# Mutating a minibinder against a PqqD family protein

The target was a PqqD family protein from unclassified Candidatus Rokubacteria: MILSKSPATAWRVIEGEAVILSLDTKVFRGLNAVGSRVWELIDGRRSVDEIVTEIVGEFEVAPEVATRDVGTFVAELLEKRLVTAAPP

The starting binder had 68 residues: MKKAYERLKSKEVEMSLDELILKHYDKFSKAYEKAAEKYGSFDEKAYAEFFNQNADIIAKKVKKAFKQ

A model of the two together, with the target as the first chain:
């Protein structure tokens, strides 16, 4: 499954930290630097596993920890309809 | 060289866009009225345009709430 940002979002990154607006619900979500990097990587070109690989290569983090953190985060974004998934 | 890993943090902020606009209406009133007039109502396109025109100010206020 390849991940994309939902068309029903707007966002801005300030000092490496993103703020996301859901255009459906008008609710904001804040991300720290790691979350914001994952959000950047959700660009219609990568699966969750590929995003985890990028994070492990970029940050001092055990693969098991990154898998759990990224997986939990992406699952929540999918549930909130901030991200969509499509077959490759 | 890898960066230090702060644990991934993602949190819904308890201030919605509508609440932010009302709280700061003196600042946002013209932008709000302009978007509402252009689109006939304050729908997704109007919210997107309003956010994008004021994105730095809005994001800074939301980040302040996120950090608390």
């Amino acid at each position: 499954m390849i991940l994309s940002k939902s068309p029903a979002t707007a966002w801005r990154v300030i000092e490496g930290e993103a703020v996301i607006l859901s255009l459906d619900t008008k609710v904001f979500r804040g991300l720290n630097a790691v979350g914001s990097r994952v959000w950047e990587l959700i660009d219609g070109r990568r699966s969750v596993d590929e995003i985890v690989t990028e994070i492990v290569g970029e940050f001092e983090v055990a693969p098991e920890v990154a898998t759990r953190d990224v997986g939990t985060f992406v699952a929540e974004l999918l549930e909130k309809r901030l991200v969509t998934a499509a077959p490759p | 060289m890898k960066k230090a890993y702060e644990r991934l943090k993602s949190k819904e902020v308890e201030m919605s866009l509508d609440e932010l606009i009302l709280k700061h209406y003196d600042k946002f009133s013209k932008a709000y009225e302009k978007a509402a007039e252009k689109y006939g109502s304050f729908d997704e396109k109007a919210y997107a345009e309003f956010f994008n025109q004021n994105a730095d100010i809005i994001a800074k206020k939301v980040k302040k709430a996120f950090k608390q």

The site had two main parts. The binder's N-terminal loop and short strand ran past target F59, V34 and F73 and paired with the backbone of target F28, G30 and N32. Its third helix lay across the target strands bearing R12, I14, V19, L21 and F28.

All structures were modelled, so every effect on binding is a prediction rather than a measurement. Each round mutated the working design, meaning the best so far. Residues belong to the binder unless labelled as the target's.

## Round 1: K9R, L20V, A55Q

Loop residue K9 hydrogen-bonded to target N32 through its backbone, L20 grazed target F28, and A55 rested on target R12. Once the three mutations were made, the predicted interaction was severely undermined.

R9 kept its bonds and Q55 hydrogen-bonded to target R12, but D56 lost its salt bridge to that arginine. Glutamine may have competed for it, though no mutation was tested alone.

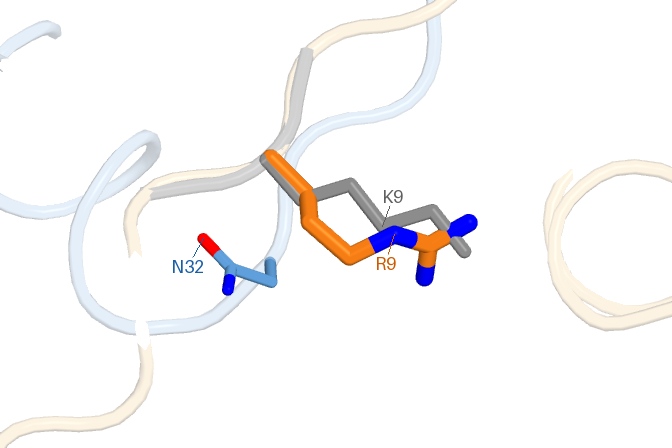
K9R beside target N32, with the old side chain gray, the new one orange and target residues blue. Dashes in these pictures mark polar contacts in a single prediction; only those that persist from model to model count as bonds in the text.

## Round 2: Y5M, F51V

Loop residue Y5 lay against target V34, F59 and V61 and hydrogen-bonded to target D69. On helix 3, F51 covered target A10, W11, R12, L21 and F28. In the model, the pair seemed highly unfavorable to binding.

M5 reached only target V61, and V51 only target L21. Losing both rings probably left too much surface uncovered.

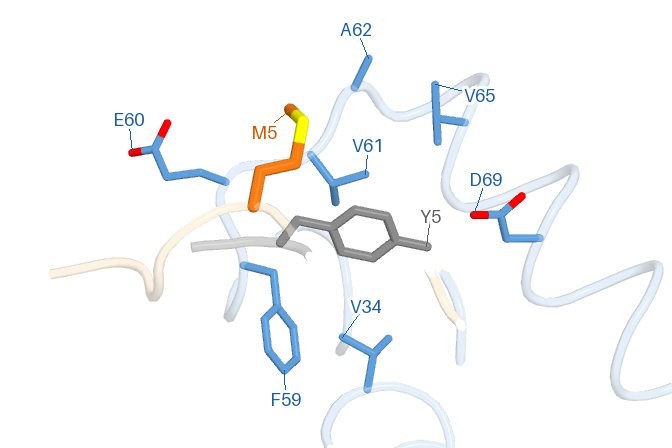
Y5M with target V34, F59, V61 and D69.

## Round 3: L8A, L17F

L8 sat among target helix residues V34, G35, D69, V70 and F73, while L17, on helix 1, met target L21, K26 and F28. Applied to this binder, the mutations were predicted to be detrimental.

F17 kept its contacts, but A8 retained only target V34 and F73, suggesting that alanine underfilled a largely hydrophobic pocket.

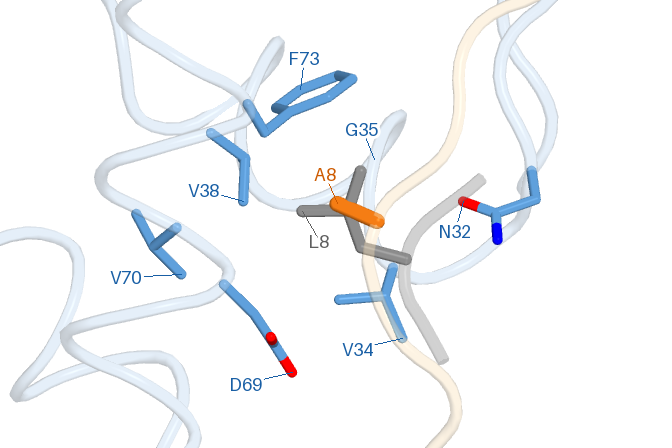
L8A with target V34, G35, D69, V70 and F73.

## Round 4: K3N, R7K, A59L

K3 formed a salt bridge with target E58, the R7 backbone bonded to target N32, and A59 touched target R12, I14 and V19. Introducing these mutations lowered predicted binding.

N3 traded the salt bridge for a hydrogen bond, while K7 and L59 kept their partners. D56 again lost its bridge to target R12, and either lost charge pair may have mattered. The starting binder remained the working design.

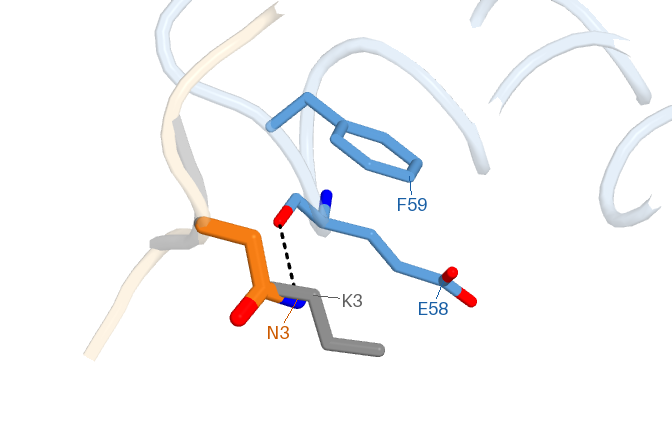
K3N with target E58 and F59.

## Round 5: M15E, K63L

Loop residue M15 brushed target F28. On helix 3, K63 lay over target I14 and V19, bonding to the former's backbone and pairing with target E17. Carrying both mutations, the binder was expected to attach more firmly, and it became the working design.

L63 gave up the polar bonds but packed against all three residues, and F66 gained contact with target N32. E15 stayed peripheral. Leucine plausibly suited this nonpolar patch, although its contribution was not isolated.

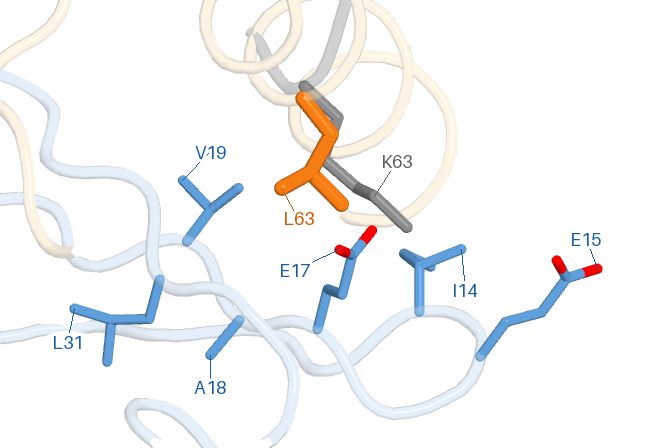
K63L with target I14, E17 and V19.

## Round 6: R7G, S16T

R7 bonded to target N32 through its backbone, and loop residue S16 skimmed target K26 and F28. These mutations left predicted affinity about as it was and were not kept.

G7 made the same bond, which needs no side chain, and T16 remained marginal. K3 lost its salt bridge to target E58, suggesting that this pairing was dispensable.

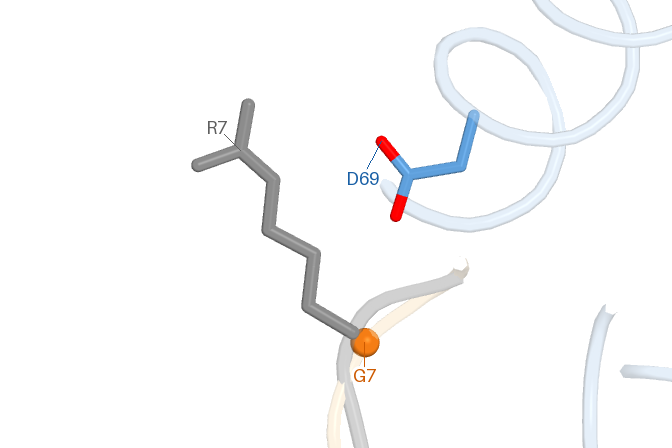
R7G with target D69.

## Round 7: A4K, E44K

A4 barely reached target F59 and E60. E44, on helix 3, touched target L23 close to the like-charged target D24. Once both became lysine, the modelled interaction was essentially preserved, and the working design stood.

K4 added no contacts, while K44 formed a salt bridge with target D24. Such pairs often gain little when water competes for both charges, which may have applied here.

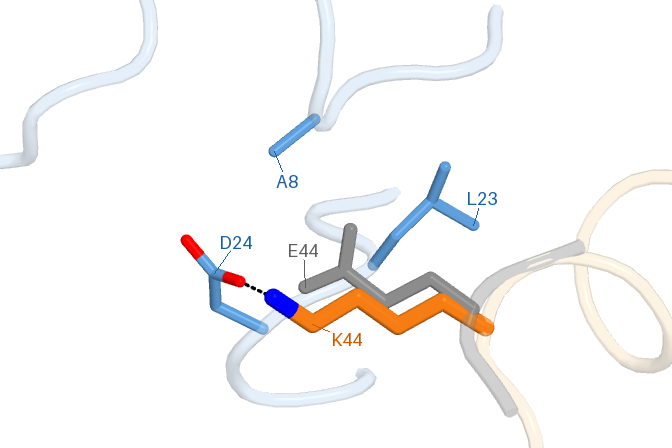
E44K with target L23 and D24.

## Round 8: R7G, D18E, Y47M

R7 offered its backbone to target N32. D18, on helix 1, hardly met target K26, while Y47 leaned on that lysine from helix 3. In the model, the combination seemed strongly favorable to binding, and it became the working design.

E18 packed against target K26 and formed a salt bridge with it, and M47 touched both target L23 and K26. A longer acid and a flexible hydrophobe probably fitted this edge better. G7 kept its bond and had brought no gain in round 6, making it a less likely cause.

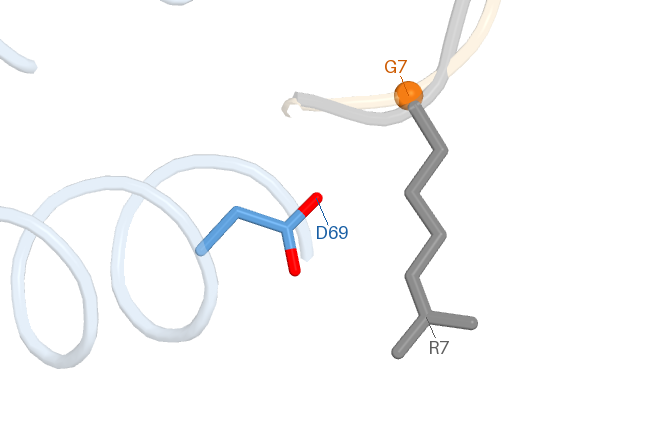
R7G with target D69.

## Round 9: E6L, L17P

E6 grazed target N32. L17 contacted target L21 and F28 and shared a backbone hydrogen bond with target K26. Applied to the working design, the pair was predicted to harm binding.

L6 stayed peripheral. P17 kept the packing but lost the hydrogen bond, a likely cause, since proline has no amide hydrogen to donate.

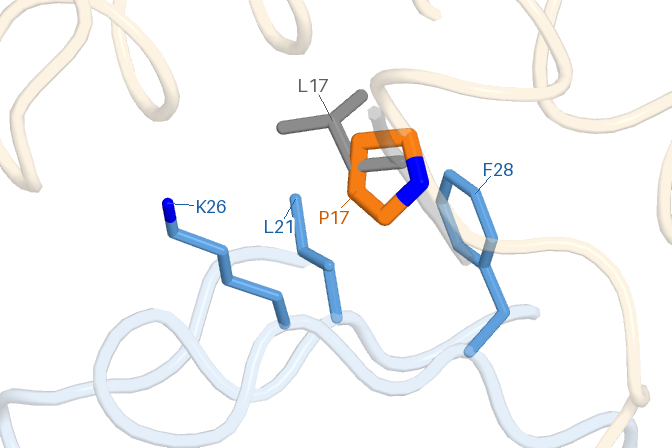
L17P with target L21, K26 and F28.

## Round 10: K9Y, E15W, L63V

K9 held target N32, E15 brushed target F28, and L63 covered target I14, E17 and V19. Introducing the mutations reduced computed binding.

Y9 preserved the backbone bonds and W15 settled on target F28, but V63 only skimmed target E17 and V19. Valine was perhaps too short for this patch.

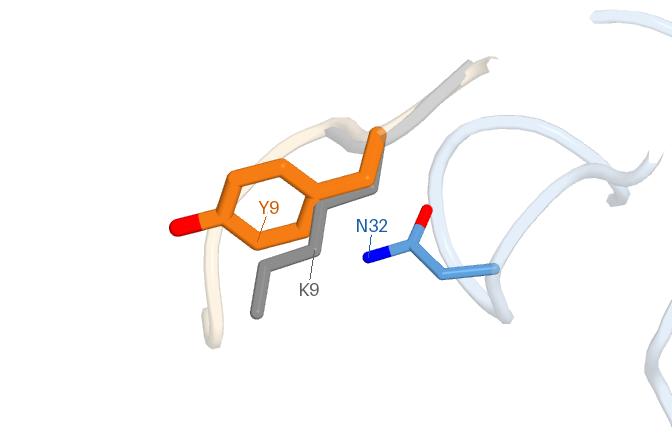
K9Y with target N32.

## Round 11: E44D, F51A, I58E

Along helix 3, E44 touched target L23, F51 spanned the target's strands, and I58 rested on target F28. Carrying these mutations, the binder was predicted to attach far less firmly.

The variant could not be placed reliably, so its contacts were unknown. Removing a ring while putting a charge beside target F28 may have spoiled the hydrophobic center.

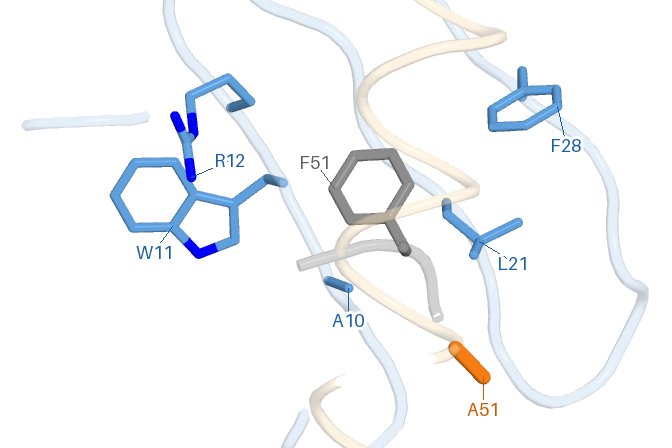
F51A, laid onto the earlier design's pose, with target A10, W11, R12, L21 and F28.

## Round 12: E18D, E44K, M47Y

E18 paired with target K26, E44 touched target L23, and M47 contacted both. Together the mutations weakened predicted affinity.

D18 kept the salt bridge and K44 added one with target D24, but Y47 did not touch target L23. Since E44K had appeared harmless in round 7, the two reversions were the likelier cause, particularly M47Y.

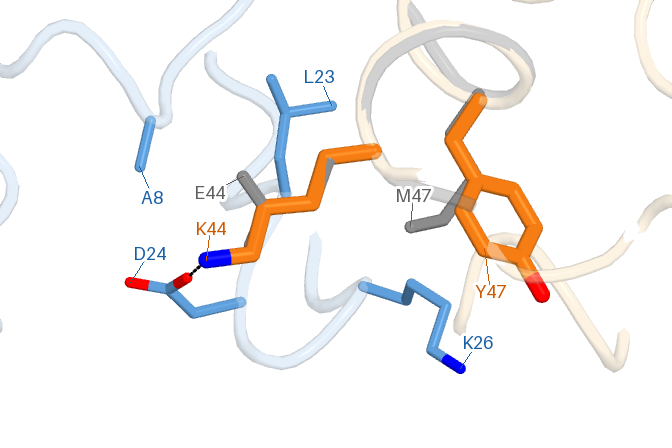
E44K and M47Y with target L23, D24 and K26.

## Round 13: E44K, M47Y, F66M

E44 and M47 shared target L23, while F66, late in helix 3, lay on target G30, L31 and N32. Once all three were replaced, the computed interaction was greatly undermined.

K44 and Y47 behaved as in round 12, M66 kept only target G30, and E18 lost its hold on target K26. These losses may have added up, so F66M could not be blamed alone.

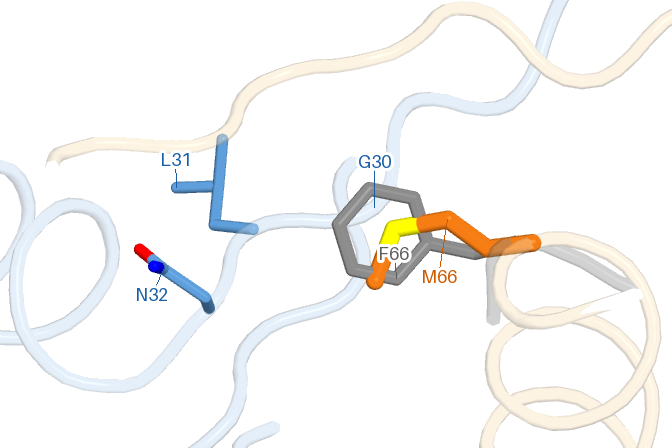
F66M with target G30, L31 and N32.

## Round 14: K9L, E12D, F51W

K9 bonded to target N32, strand residue E12 paired with target R29 and K80, and F51 covered the patch around target L21. In the model, the mutations seemed inconsequential for binding, and they were not adopted.

L9 and D12 preserved those interactions. W51 kept the phenylalanine's partners and added target V19, consistent with a preference for large aromatics here.

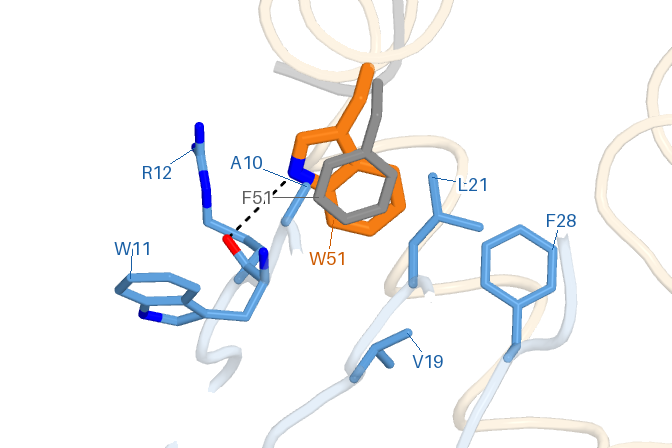
F51W with target A10, W11, R12, V19, L21 and F28.

## Round 15: S16Y, L17I, E44Q

S16 skimmed target K26 and F28, L17 met target L21, K26 and F28, and E44 touched target L23. Applied together, the mutations were predicted to be roughly neutral, leaving the working design in place.

Y16 lay against target K26 and V27, I17 retained the backbone bond, and Q44 hydrogen-bonded to target L23 and D24. The added contacts brought no evident gain.

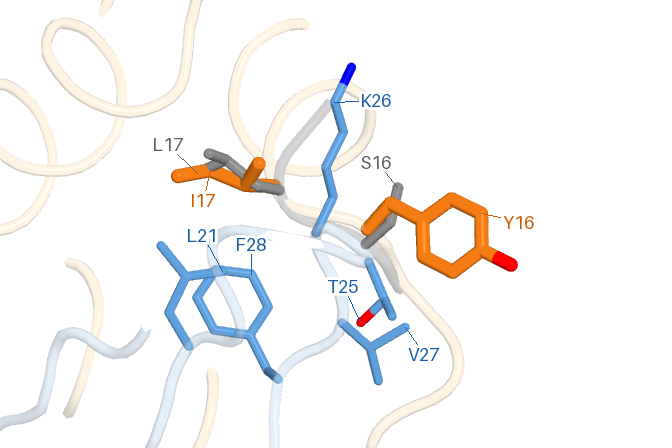
L17I and S16Y with target L21, K26, V27 and F28.

## Round 16: S10D, S16Q

Strand residue S10 hydrogen-bonded to target R29 and touched target F73, while S16 sat at the rim. Introducing the pair sharply lowered predicted binding.

No dependable pose emerged. Aspartate might have been costly near target F73 and E76, but no contacts were available to support that idea.

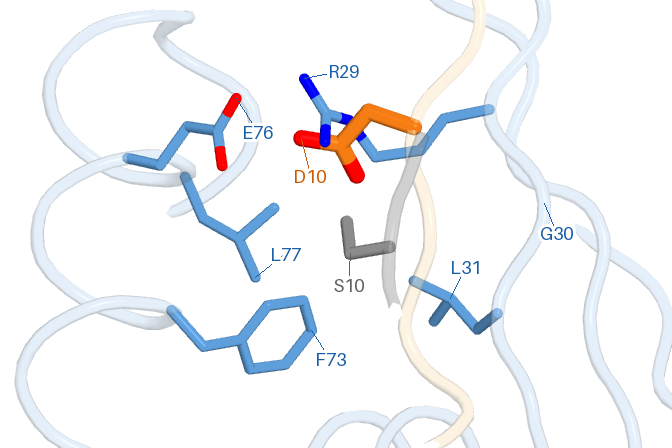
S10D, laid onto the earlier design's pose, with target R29, F73 and E76.

## Round 17: L8I, S10D, F66A

L8 filled the pocket by target V34, S10 bonded to target R29, and F66 covered target G30, L31 and N32. Carrying these mutations, the binder was expected to attach about as firmly, and the working design stayed.

I8 kept most pocket contacts. D10 formed a salt bridge with target R29 despite the nearby target E76, and A66 scarcely reached target G30. Thus D10 could be tolerated and the F66 ring spared, at least in this combination. The contacts did not explain the contrast with round 16.

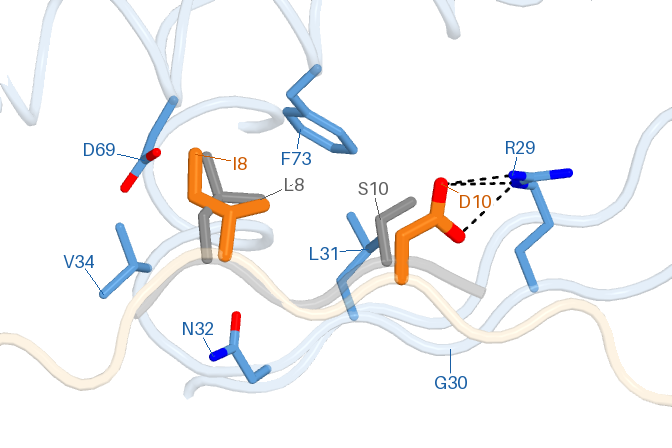
L8I and S10D with target R29, L31, V34, D69 and F73.

## The final design

The best design came from round 8 and carried R7G, M15E, D18E, Y47M and K63L. It was predicted to bind far better than the starting binder, with a confidently modelled interface.

Its sequence was: MKKAYEGLKSKEVEESLEELILKHYDKFSKAYEKAAEKYGSFDEKAMAEFFNQNADIIAKKVLKAFKQ

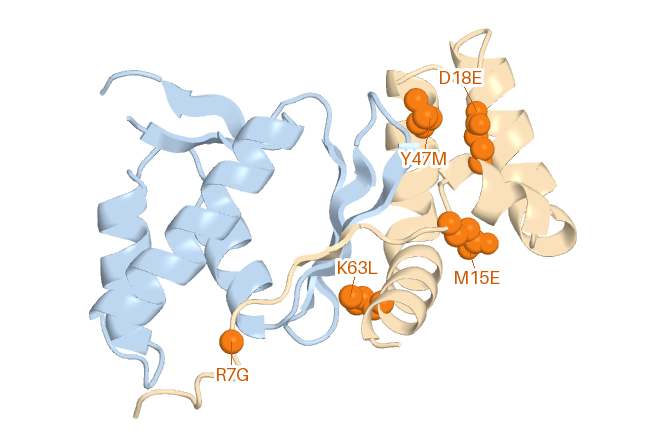
The final complex, with the target pale blue, the binder pale orange and side chains that differ from the start as orange spheres.

## What this target wants from a binder

Because mutations came in groups, preferences at single positions remain inferences. Along helix 3, the predictions favored a large aromatic at 51, leucine at 63 over target I14 and V19, and methionine at 47 together with E18 around target L23 and K26. In the N-terminal loop, they favored keeping Y5 and having leucine or isoleucine at 8.

Backbone hydrogen bonds at 7, 9 and 17 survived varied side chains, and either acid at 12 paired with target R29 and K80. Extra contacts from 16 and 44 offered little predicted benefit.

The predictions disfavored combinations that shrank 5, 8, 51 or 63, put proline at 17, placed a charge at 58, or enlarged 55 or 59 at the expense of the salt bridge between D56 and target R12.